# Mutating a minibinder against a DUF2716 domain-containing protein

Target, a DUF2716 domain-containing protein from Actinomycetes: MTQHDRAWEAMPDEESHAHWTEFIARHGFRPGVRPEDWPALDEPVPSVTYDLTPLFEAVEPESTAVLDRLERLVLAALTEAFPVGERLAVLDWQHTGHWFRPQLASDAPWPVPAFPNGDYHLFLTEDMTDGLLGHPWERTLCVFGPRLTATLVPRLSWLPVTRSRQPGGPGRAQPSDSADGR

Starting binder: MKIFVEVEESKDGKYYEASVLIIVEKDGKEISYVRPLKYYPDLGIDTKERAYEFALQRGKYDAYSRLRQ

Structure prediction before any mutation:
Amino acid sequence: MTQHDRAWEAMPDEESHAHWTEFIARHGFRPGVRPEDWPALDEPVPSVTYDLTPLFEAVEPESTAVLDRLERLVLAALTEAFPVGERLAVLDWQHTGHWFRPQLASDAPWPVPAFPNGDYHLFLTEDMTDGLLGHPWERTLCVFGPRLTATLVPRLSWLPVTRSRQPGGPGRAQPSDSADGR
Amino acid sequence: MKIFVEVEESKDGKYYEASVLIIVEKDGKEISYVRPLKYYPDLGIDTKERAYEFALQRGKYDAYSRLRQ
């Protein structure tokens, strides 16, 4: 058994379905193909949502090199953020979900890539506080949670930012300045 | 390219099954294939019309991916 085989463990379909249901309840996930339906979730604080359109437009015929680079950067960030022994739920909207241990990953192809490929791809901690969501129609990657934003955001400075949600909501904008229409 | 979508409710009524026929021309040859898809109401795809919309969008994505190869 290779180290990669131990990195990824398929979930029973009922388990992956339950994880999607909980993600919907926790973060308001809602699929939609039209711009008026986006974003696909109540983007958490902290989060940064990256526009992947330039990345996808840079993909050359017969080459996946730019997508492979993104996936390697994501792996490095996951490995830095989550120690040995921690696993992530990896959910592929219409396909088998997996448990993933980034520390055990090899160079073998991932059963669920870090970028969207026509499905919503979701990498989540078990408590759903940190993760990333690939939106196939908006062509975005939403990186959220304090641990994952700390490690992945610095690695993604070369991508445009569509949206950013930062600490500093009502508690920071304390009542002396309650005007929020800026 | 040509994309044909059929959607039916599953026998147990718990999801929609889509069949997407994708026809593309690559290197002067016509290539066709069928992609089966499932869409679940409790994950936000709660009508046949929404399932059709998503299947069509996935078919366009798959056709585009094939043309890039």
């Amino acid at each position: 058994m290779t180290q990669h085989d131990r990195a990824w463990e398929a979930m029973p379909d009922e388990e992956s379905h339950a994880h999607w249901t909980e993600f919907i309840a926790r973060h308001g996930f809602r699929p939609g193909v039209r711009p008026e339906d986006w974003p696909a979730l109540d983007e958490p604080v902290p989060s940064v949502t990256y526009d992947l359109t330039p990345l996808f437009e840079a993909v050359e015929p017969e080459s996946t090199a730019v997508l492979d680079r993104l996936e390697r950067l994501v792996l490095a960030a996951l490995t830095e953020a989550f120690p040995v022994g921690e696993r992530l739920a990896v959910l592929d909207w219409q396909h088998t979900g997996h448990w993933f241990r980034p520390q055990l990953a090899s160079d073998a192809p991932w059963p669920v890539p870090a970028f969207p490929n026509g499905d919503y791809h979701l990498f989540l901690t078990e408590d759903m506080t940190d993760g990333l969501l690939g939106h196939p129609w908006e062509r975005t990657l939403c990186v959220f949670g304090p641990r994952l934003t700390a490690t992945l955001v610095p690695r993604l400075s070369w991508l445009p930012v569509t949206r950013s949600r930062q600490p500093g909501g009502p508690g920071r904008a304390q009542p002396s300045d309650s005007a929020d229409g800026r | 390219m040509k994309i044909f979508v059929e959607v039916e409710e599953s026998k147990d009524g718990k999801y929609y099954e889509a069949s997407v026929l994708i026809i593309v021309e690559k290197d002067g040859k016509e290539i066709s294939y069928v992609r089966p898809l499932k869409y679940y109401p409790d994950l936000g795809i709660d009508t046949k019309e929404r399932a059709y919309e998503f299947a069509l969008q996935r078919g366009k994505y798959d056709a585009y991916s094939r043309l890039r190869q």

All structures and outcomes described here were predicted by computation, and none was measured.

## 1. Y39M+Y61R

The starting binder served as the first baseline, the best design so far. Its Y39 rested against target W93 and Q94, while Y61 lay on target N117 and G118 and hydrogen-bonded to the N117 backbone. Y39M+Y61R lowered predicted binding relative to the baseline. The candidate had no reliable pose. Losing either aromatic ring could have mattered, but the two effects could not be separated.

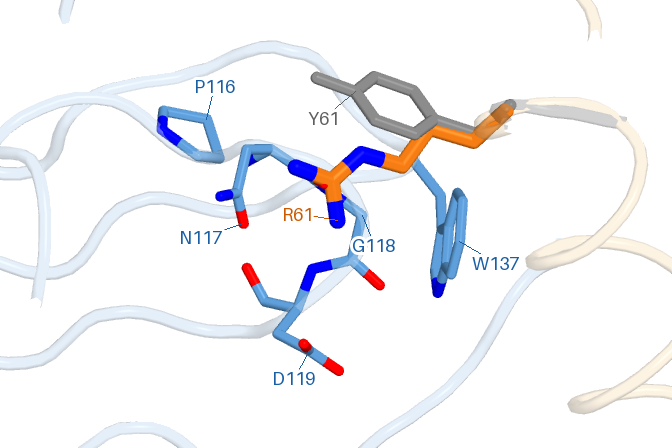
Y61R overlaid on the baseline pose near target N117, G118 and W137, with the old side chain gray, the new one orange and target residues blue. Throughout, dashed lines are the polar contacts of just the one model drawn; the text goes by what most predictions agree on, which may be fewer bonds.

## 2. R58F+R68Y

Binder R58 touched target G118 and formed a salt bridge with D119, and binder R68 hydrogen-bonded to the backbone of target V59. With R58F+R68Y included, the binder was predicted to track the baseline closely, and the pair was not adopted. F58 lay against target H95, G118 and D119, and Y68 against target P61. Binder L37 and L43 also gained contact with target Q94 and I24, respectively. The added packing may have offset the lost polar bonds.

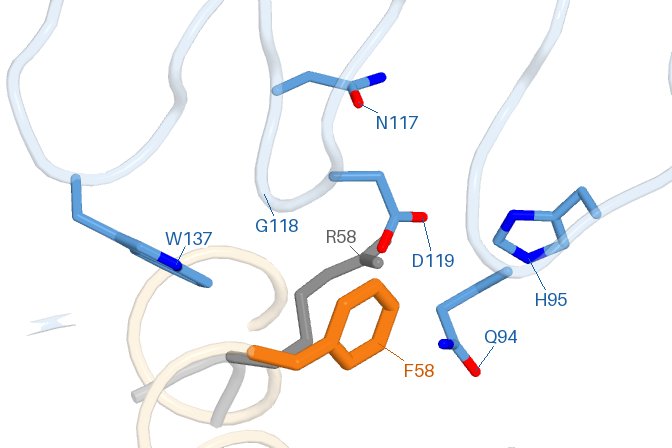
R58F near target H95, G118 and D119.

## 3. F54Q+R68K

Binder F54, in the helix, sat against target P31, G32, V33 and W93, while R68 bonded to the target V59 backbone. The computed effect of F54Q+R68K on binding was strongly negative. No dependable pose emerged. A flexible, polar glutamine probably suited this largely nonpolar patch poorly, although R68K may have contributed.

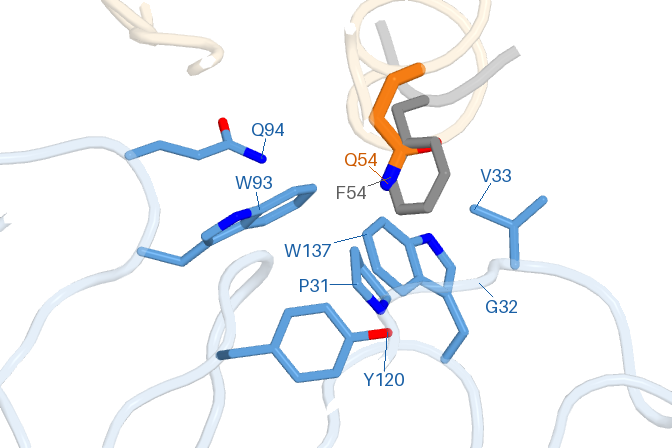
F54Q near target P31, G32, V33 and W93.

## 4. R50P

Binder R50 donated a hydrogen bond to the backbone of target P31. With R50P in place, the binder was expected to bind less well than the baseline. Its position on the target became uncertain. Proline lacks a backbone amide hydrogen and restricts the chain, so it may have disturbed the helix that presents F54, R58 and Y61 to the target.

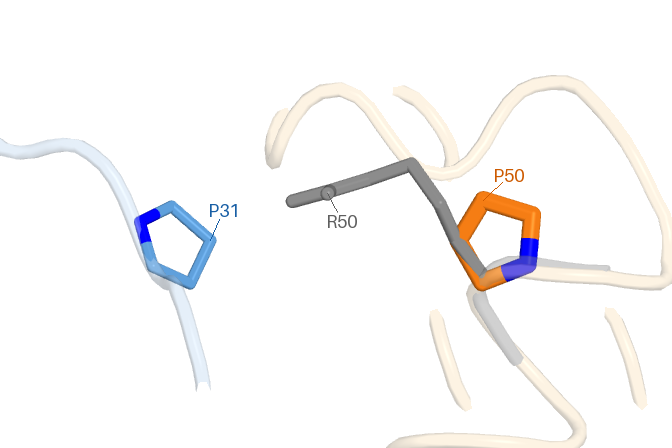
R50P overlaid on the baseline pose beside target P31.

## 5. G44V

G44, in a binder loop, only grazed target P31. The predicted affinity of the G44V candidate was lower than the baseline's. It could not be placed with confidence. Glycine permits backbone angles that branched valine resists, so the mutation may have strained the loop between L43 and I45, both of which touched the target.

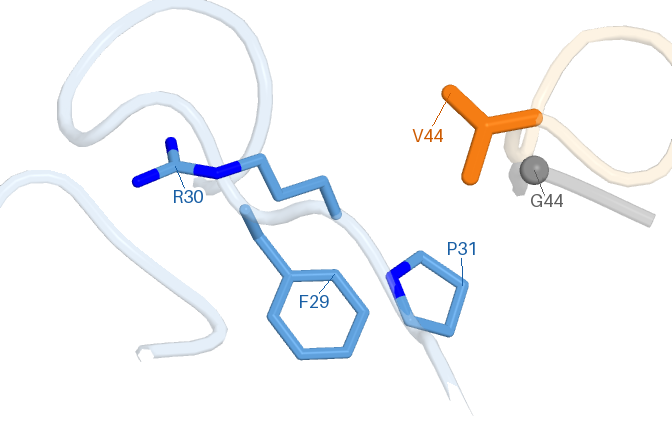
G44V near target F29, R30 and P31.

## 6. F54L+R68V

This candidate again replaced binder F54, which covered target P31, G32, V33 and W93, and binder R68, which reached the target V59 backbone. F54L+R68V was predicted to be highly detrimental to binding. No convincing pose was found. Leucine is nonpolar but lacks a flat ring, which suggested that shape mattered at position 54, though the accompanying mutation left this unproven.

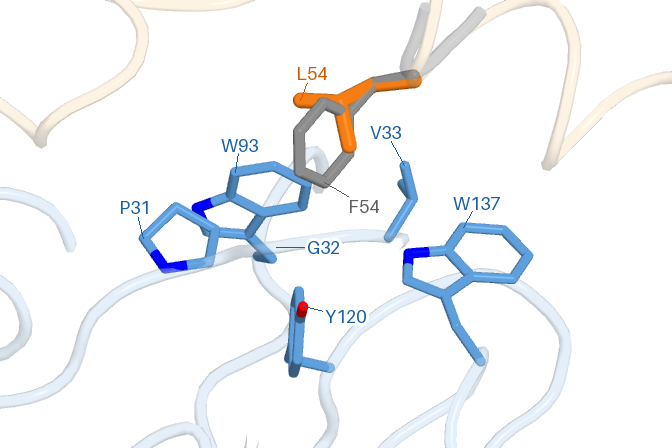
F54L overlaid on the baseline pose near target P31, V33 and W93.

## 7. D42S

Binder D42 both touched and hydrogen-bonded to target H17, which lies in a helix. D42S brought predicted binding below the baseline. The candidate lacked a well-defined pose. Serine can form hydrogen bonds, but it is shorter than aspartate and uncharged, and probably made a poorer partner for the histidine.

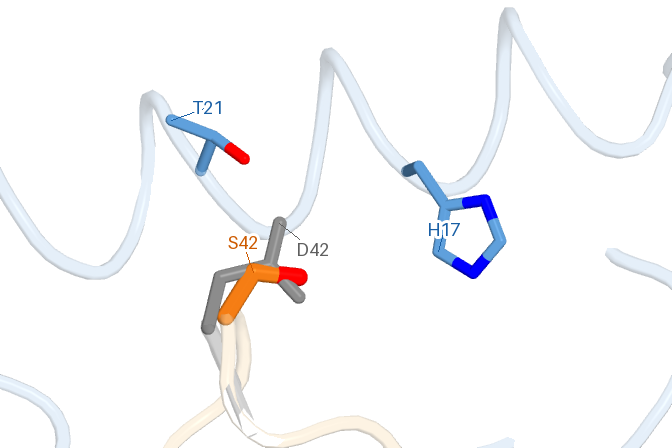
D42S near target H17 and T21.

## 8. Y39L

Y39, on the binder's third strand, leaned against target W93 and Q94. Carrying Y39L, the binder was predicted to underperform the baseline. Its placement was again unresolved. This mutation stood alone and agreed with the earlier candidate containing methionine: an aliphatic side chain apparently could not replace the tyrosine, whether against the target or within the binder's fold.

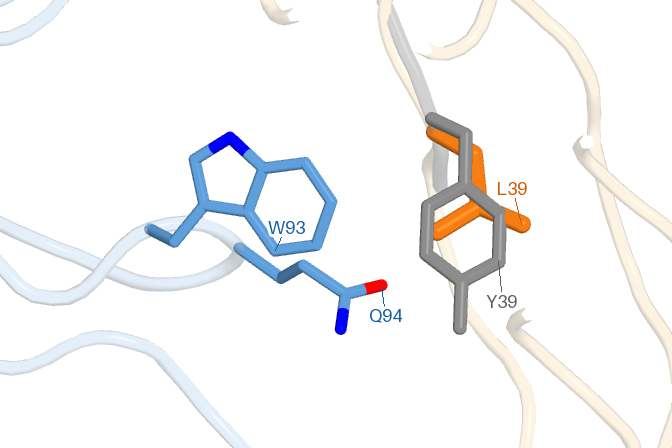
Y39L overlaid on the baseline pose near target W93 and Q94.

## 9. F54H

This time binder F54, the ring against target P31, G32, V33 and W93, was mutated alone. The modelled effect of F54H on binding was positive, and the candidate became the baseline. H54 kept the same neighbors, while binder L43 gained contact with target I24 and binder R58 with target W137. Histidine preserves the flat ring that glutamine and leucine lack, and its smaller size may have let the surrounding residues settle closer.

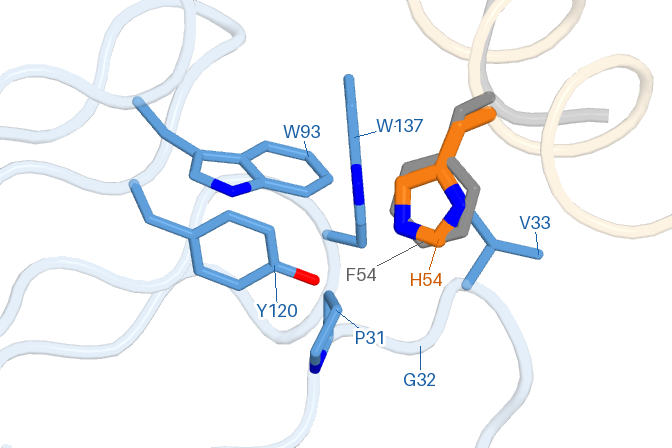
F54H near target P31, G32, V33 and W93.

## 10. Y40L

In the new baseline, binder loop residue Y40 lay against target H17. With Y40L in place, the binder was expected to bind much less well. L40 left the histidine and made a backbone hydrogen bond to target Q94, and binder L43 lost target I24. The tyrosine ring probably helped seat this loop against the target helix, a role the new bond did not replace.

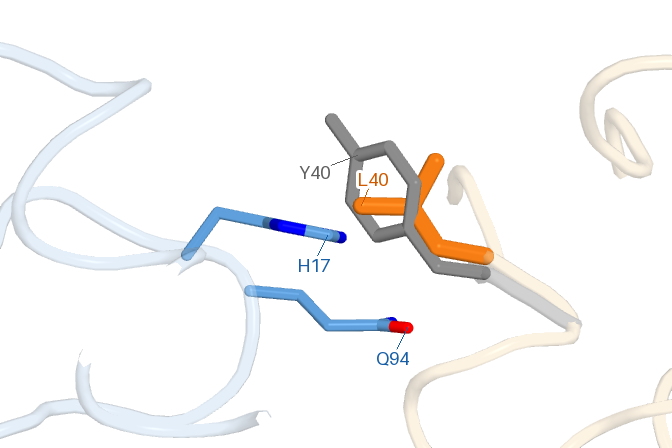
Y40L near target H17 and Q94.

## 11. Y40V+R68K

Binder Y40 contacted target H17, whereas R68 by now only brushed target F56 and V59. The computed affinity of the Y40V+R68K candidate was lower than the baseline's. V40 scarcely reached target H17 or Q94, and K68 just grazed target P61. Binder D42 lost its hydrogen bond to target H17, and binder L43 and E53 lost their packing on target I24 and V33, respectively. As with leucine, removing the ring seemed to loosen the loop, although valine was not tested alone.

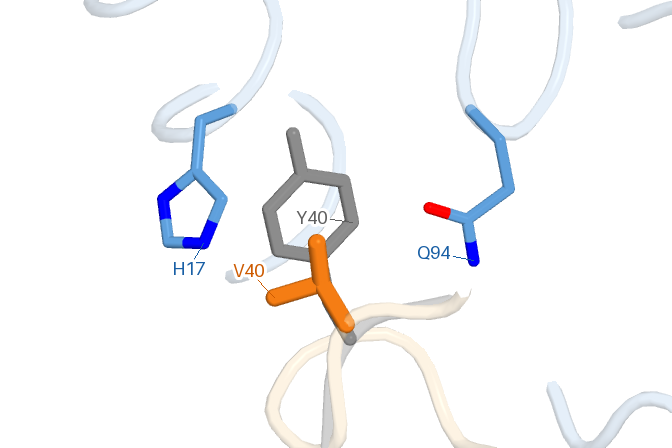
Y40V near target H17 and Q94.

## 12. L37V+E53W

Binder L37 lightly touched target Q94, while binder E53 rested on target V33 and formed a salt bridge with R34. L37V+E53W was predicted to be severely detrimental relative to the baseline. V37 made no lasting contact, W53 hardly met target V33, and binder L43 lost target I24. Giving up a charge pair for bulk that found little to pack against was a plausible cause, but shortening L37 may also have counted.

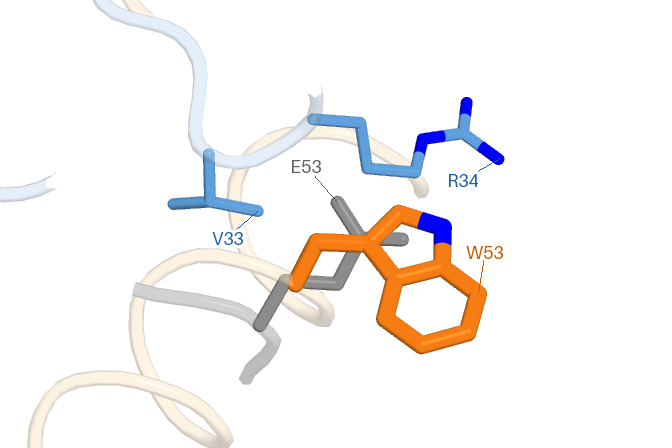
E53W near target V33 and R34.

## 13. R58Q+Y61I

Binder R58 formed a salt bridge with target D119 and a hydrogen bond to the G118 backbone. Binder Y61 bonded to the target N117 backbone, and both residues touched target G118 and W137. R58Q+Y61I sent predicted binding far below the baseline. Q58 barely reached target G118, D119 and W137, and I61 retained only W137. The pair appeared to surrender its polar bonds without the compensating packing seen earlier with F58.

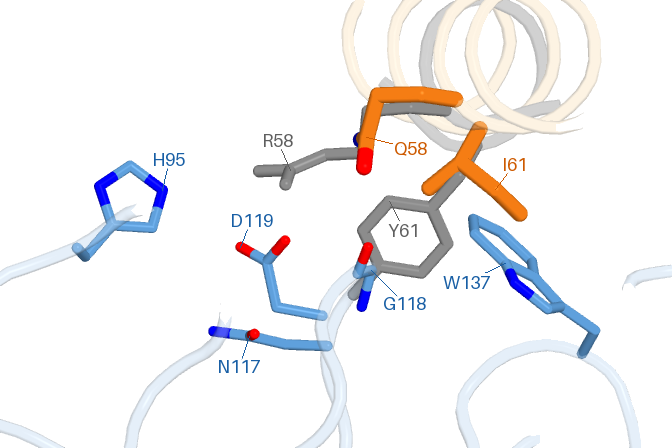
R58Q+Y61I near target N117, G118, D119 and W137.

## 14. I45M+H54W

Binder I45 and H54 both touched target P31 and W93, and H54 also met G32 and V33. With I45M+H54W included, the binder was predicted to fall well short of the baseline. No trustworthy pose resulted. Tryptophan may have been too large for a site that accepted single rings, or flexible methionine may have packed less well than isoleucine.

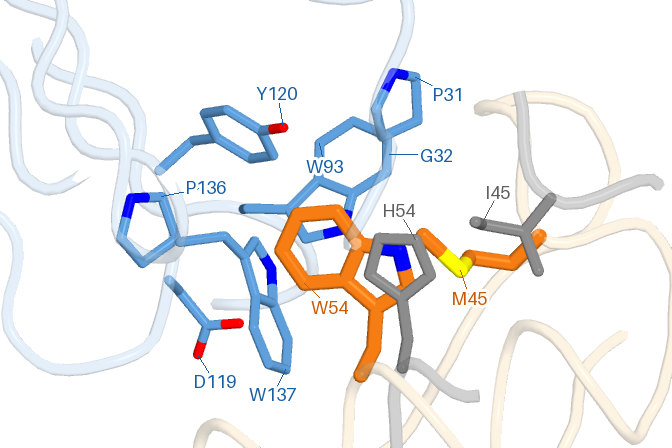
I45M+H54W near target P31, G32, W93 and W137.

## 15. R50K+D62L

Binder R50 hydrogen-bonded to the target P31 backbone, while D62, in the same helix, had no persistent target contact. The predicted effect of R50K+D62L was positive, and both mutations entered the baseline. Neither new residue held a contact with the target. Binder L37 gained packing on target Q94, and binder Y61 lost target W137. These contacts did not explain the gain, though leucine favors helices more than aspartate does. The R50 hydrogen bond seemed dispensable, consistent with proline having disturbed the backbone earlier.

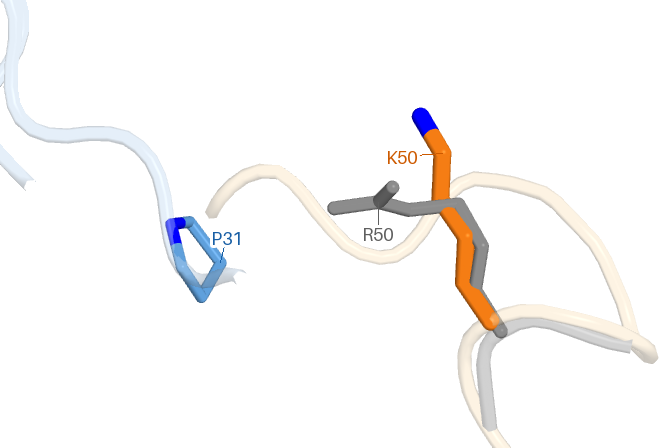
R50K beside target P31.

## 16. R58K+R68K

Binder R58 bonded to the target G118 backbone, paired with D119 and touched W137, while binder R68 skimmed target V59 and P61. With R58K+R68K in place, the binder was expected to bind better than the baseline, and both mutations were kept. K58 preserved the arginine's interactions and added packing on target G118, binder Y61 regained target W137, and K68 made no stable contact. The slimmer lysine may have fitted more closely while keeping the charge, although its contribution was not isolated.

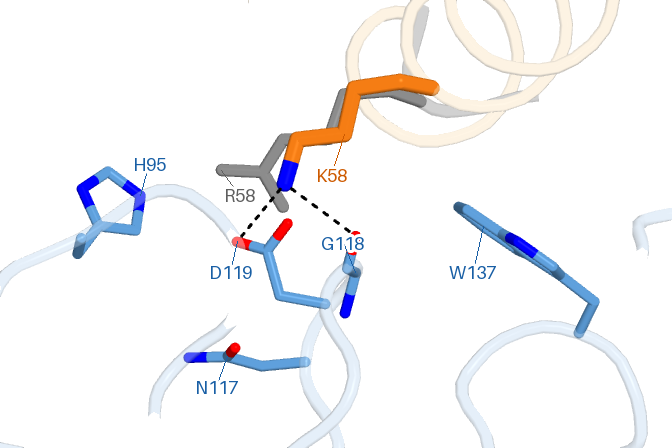
R58K near target G118, D119 and W137.

## The final design and what the predictions favor

The best design carried R50K+F54H+R58K+D62L+R68K. It was predicted to bind far better than the starting binder, with a confidently modelled interface.

Final binder: MKIFVEVEESKDGKYYEASVLIIVEKDGKEISYVRPLKYYPDLGIDTKEKAYEHALQKGKYLAYSRLKQ

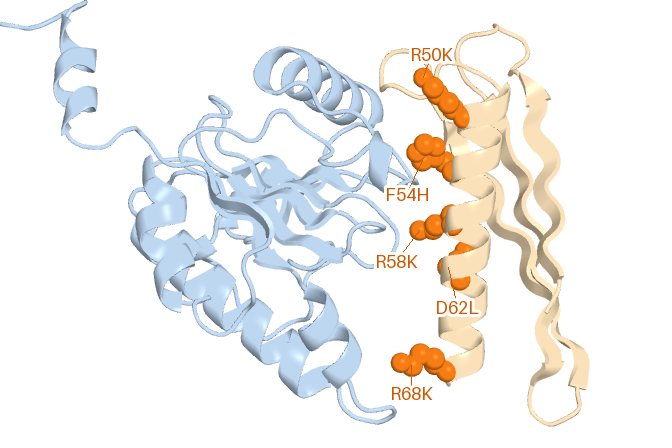
The whole final complex, with the target pale blue, the binder pale orange and the side chains that differ from the start as orange spheres.

Along the binder helix, the predictions favor a compact aromatic ring at position 54 against target P31 and V33, with histidine preferred to phenylalanine. The best design paired binder E53 with target R34 and binder K58 with target D119, although a candidate with phenylalanine at 58 was tolerated. Binder Q57 covered target V33 and W137, and binder Y61 supplied both a ring for packing and a hydrogen bond to the target N117 backbone.

In the binder loop, the predictions favor Y40 and D42 against target H17, with a flexible glycine at 44. Nonpolar L43 lay along target H17, W20, T21 and I24, and I45 on target P31. On the preceding strand, binder L37 packed against target Q94 and K38 made a backbone hydrogen bond to it. Tyrosine was preferred to leucine at 39, though it was not among the final contacts. Positions 50 and 68 needed no lasting target contact.

The predictions argue against aliphatic replacements for Y39 or Y40, serine at 42, valine at 44 and proline at 50. On the weaker evidence of paired mutations, they also disfavor tryptophan at 53 or 54, glutamine or leucine at 54, and loss of the tyrosine at 61.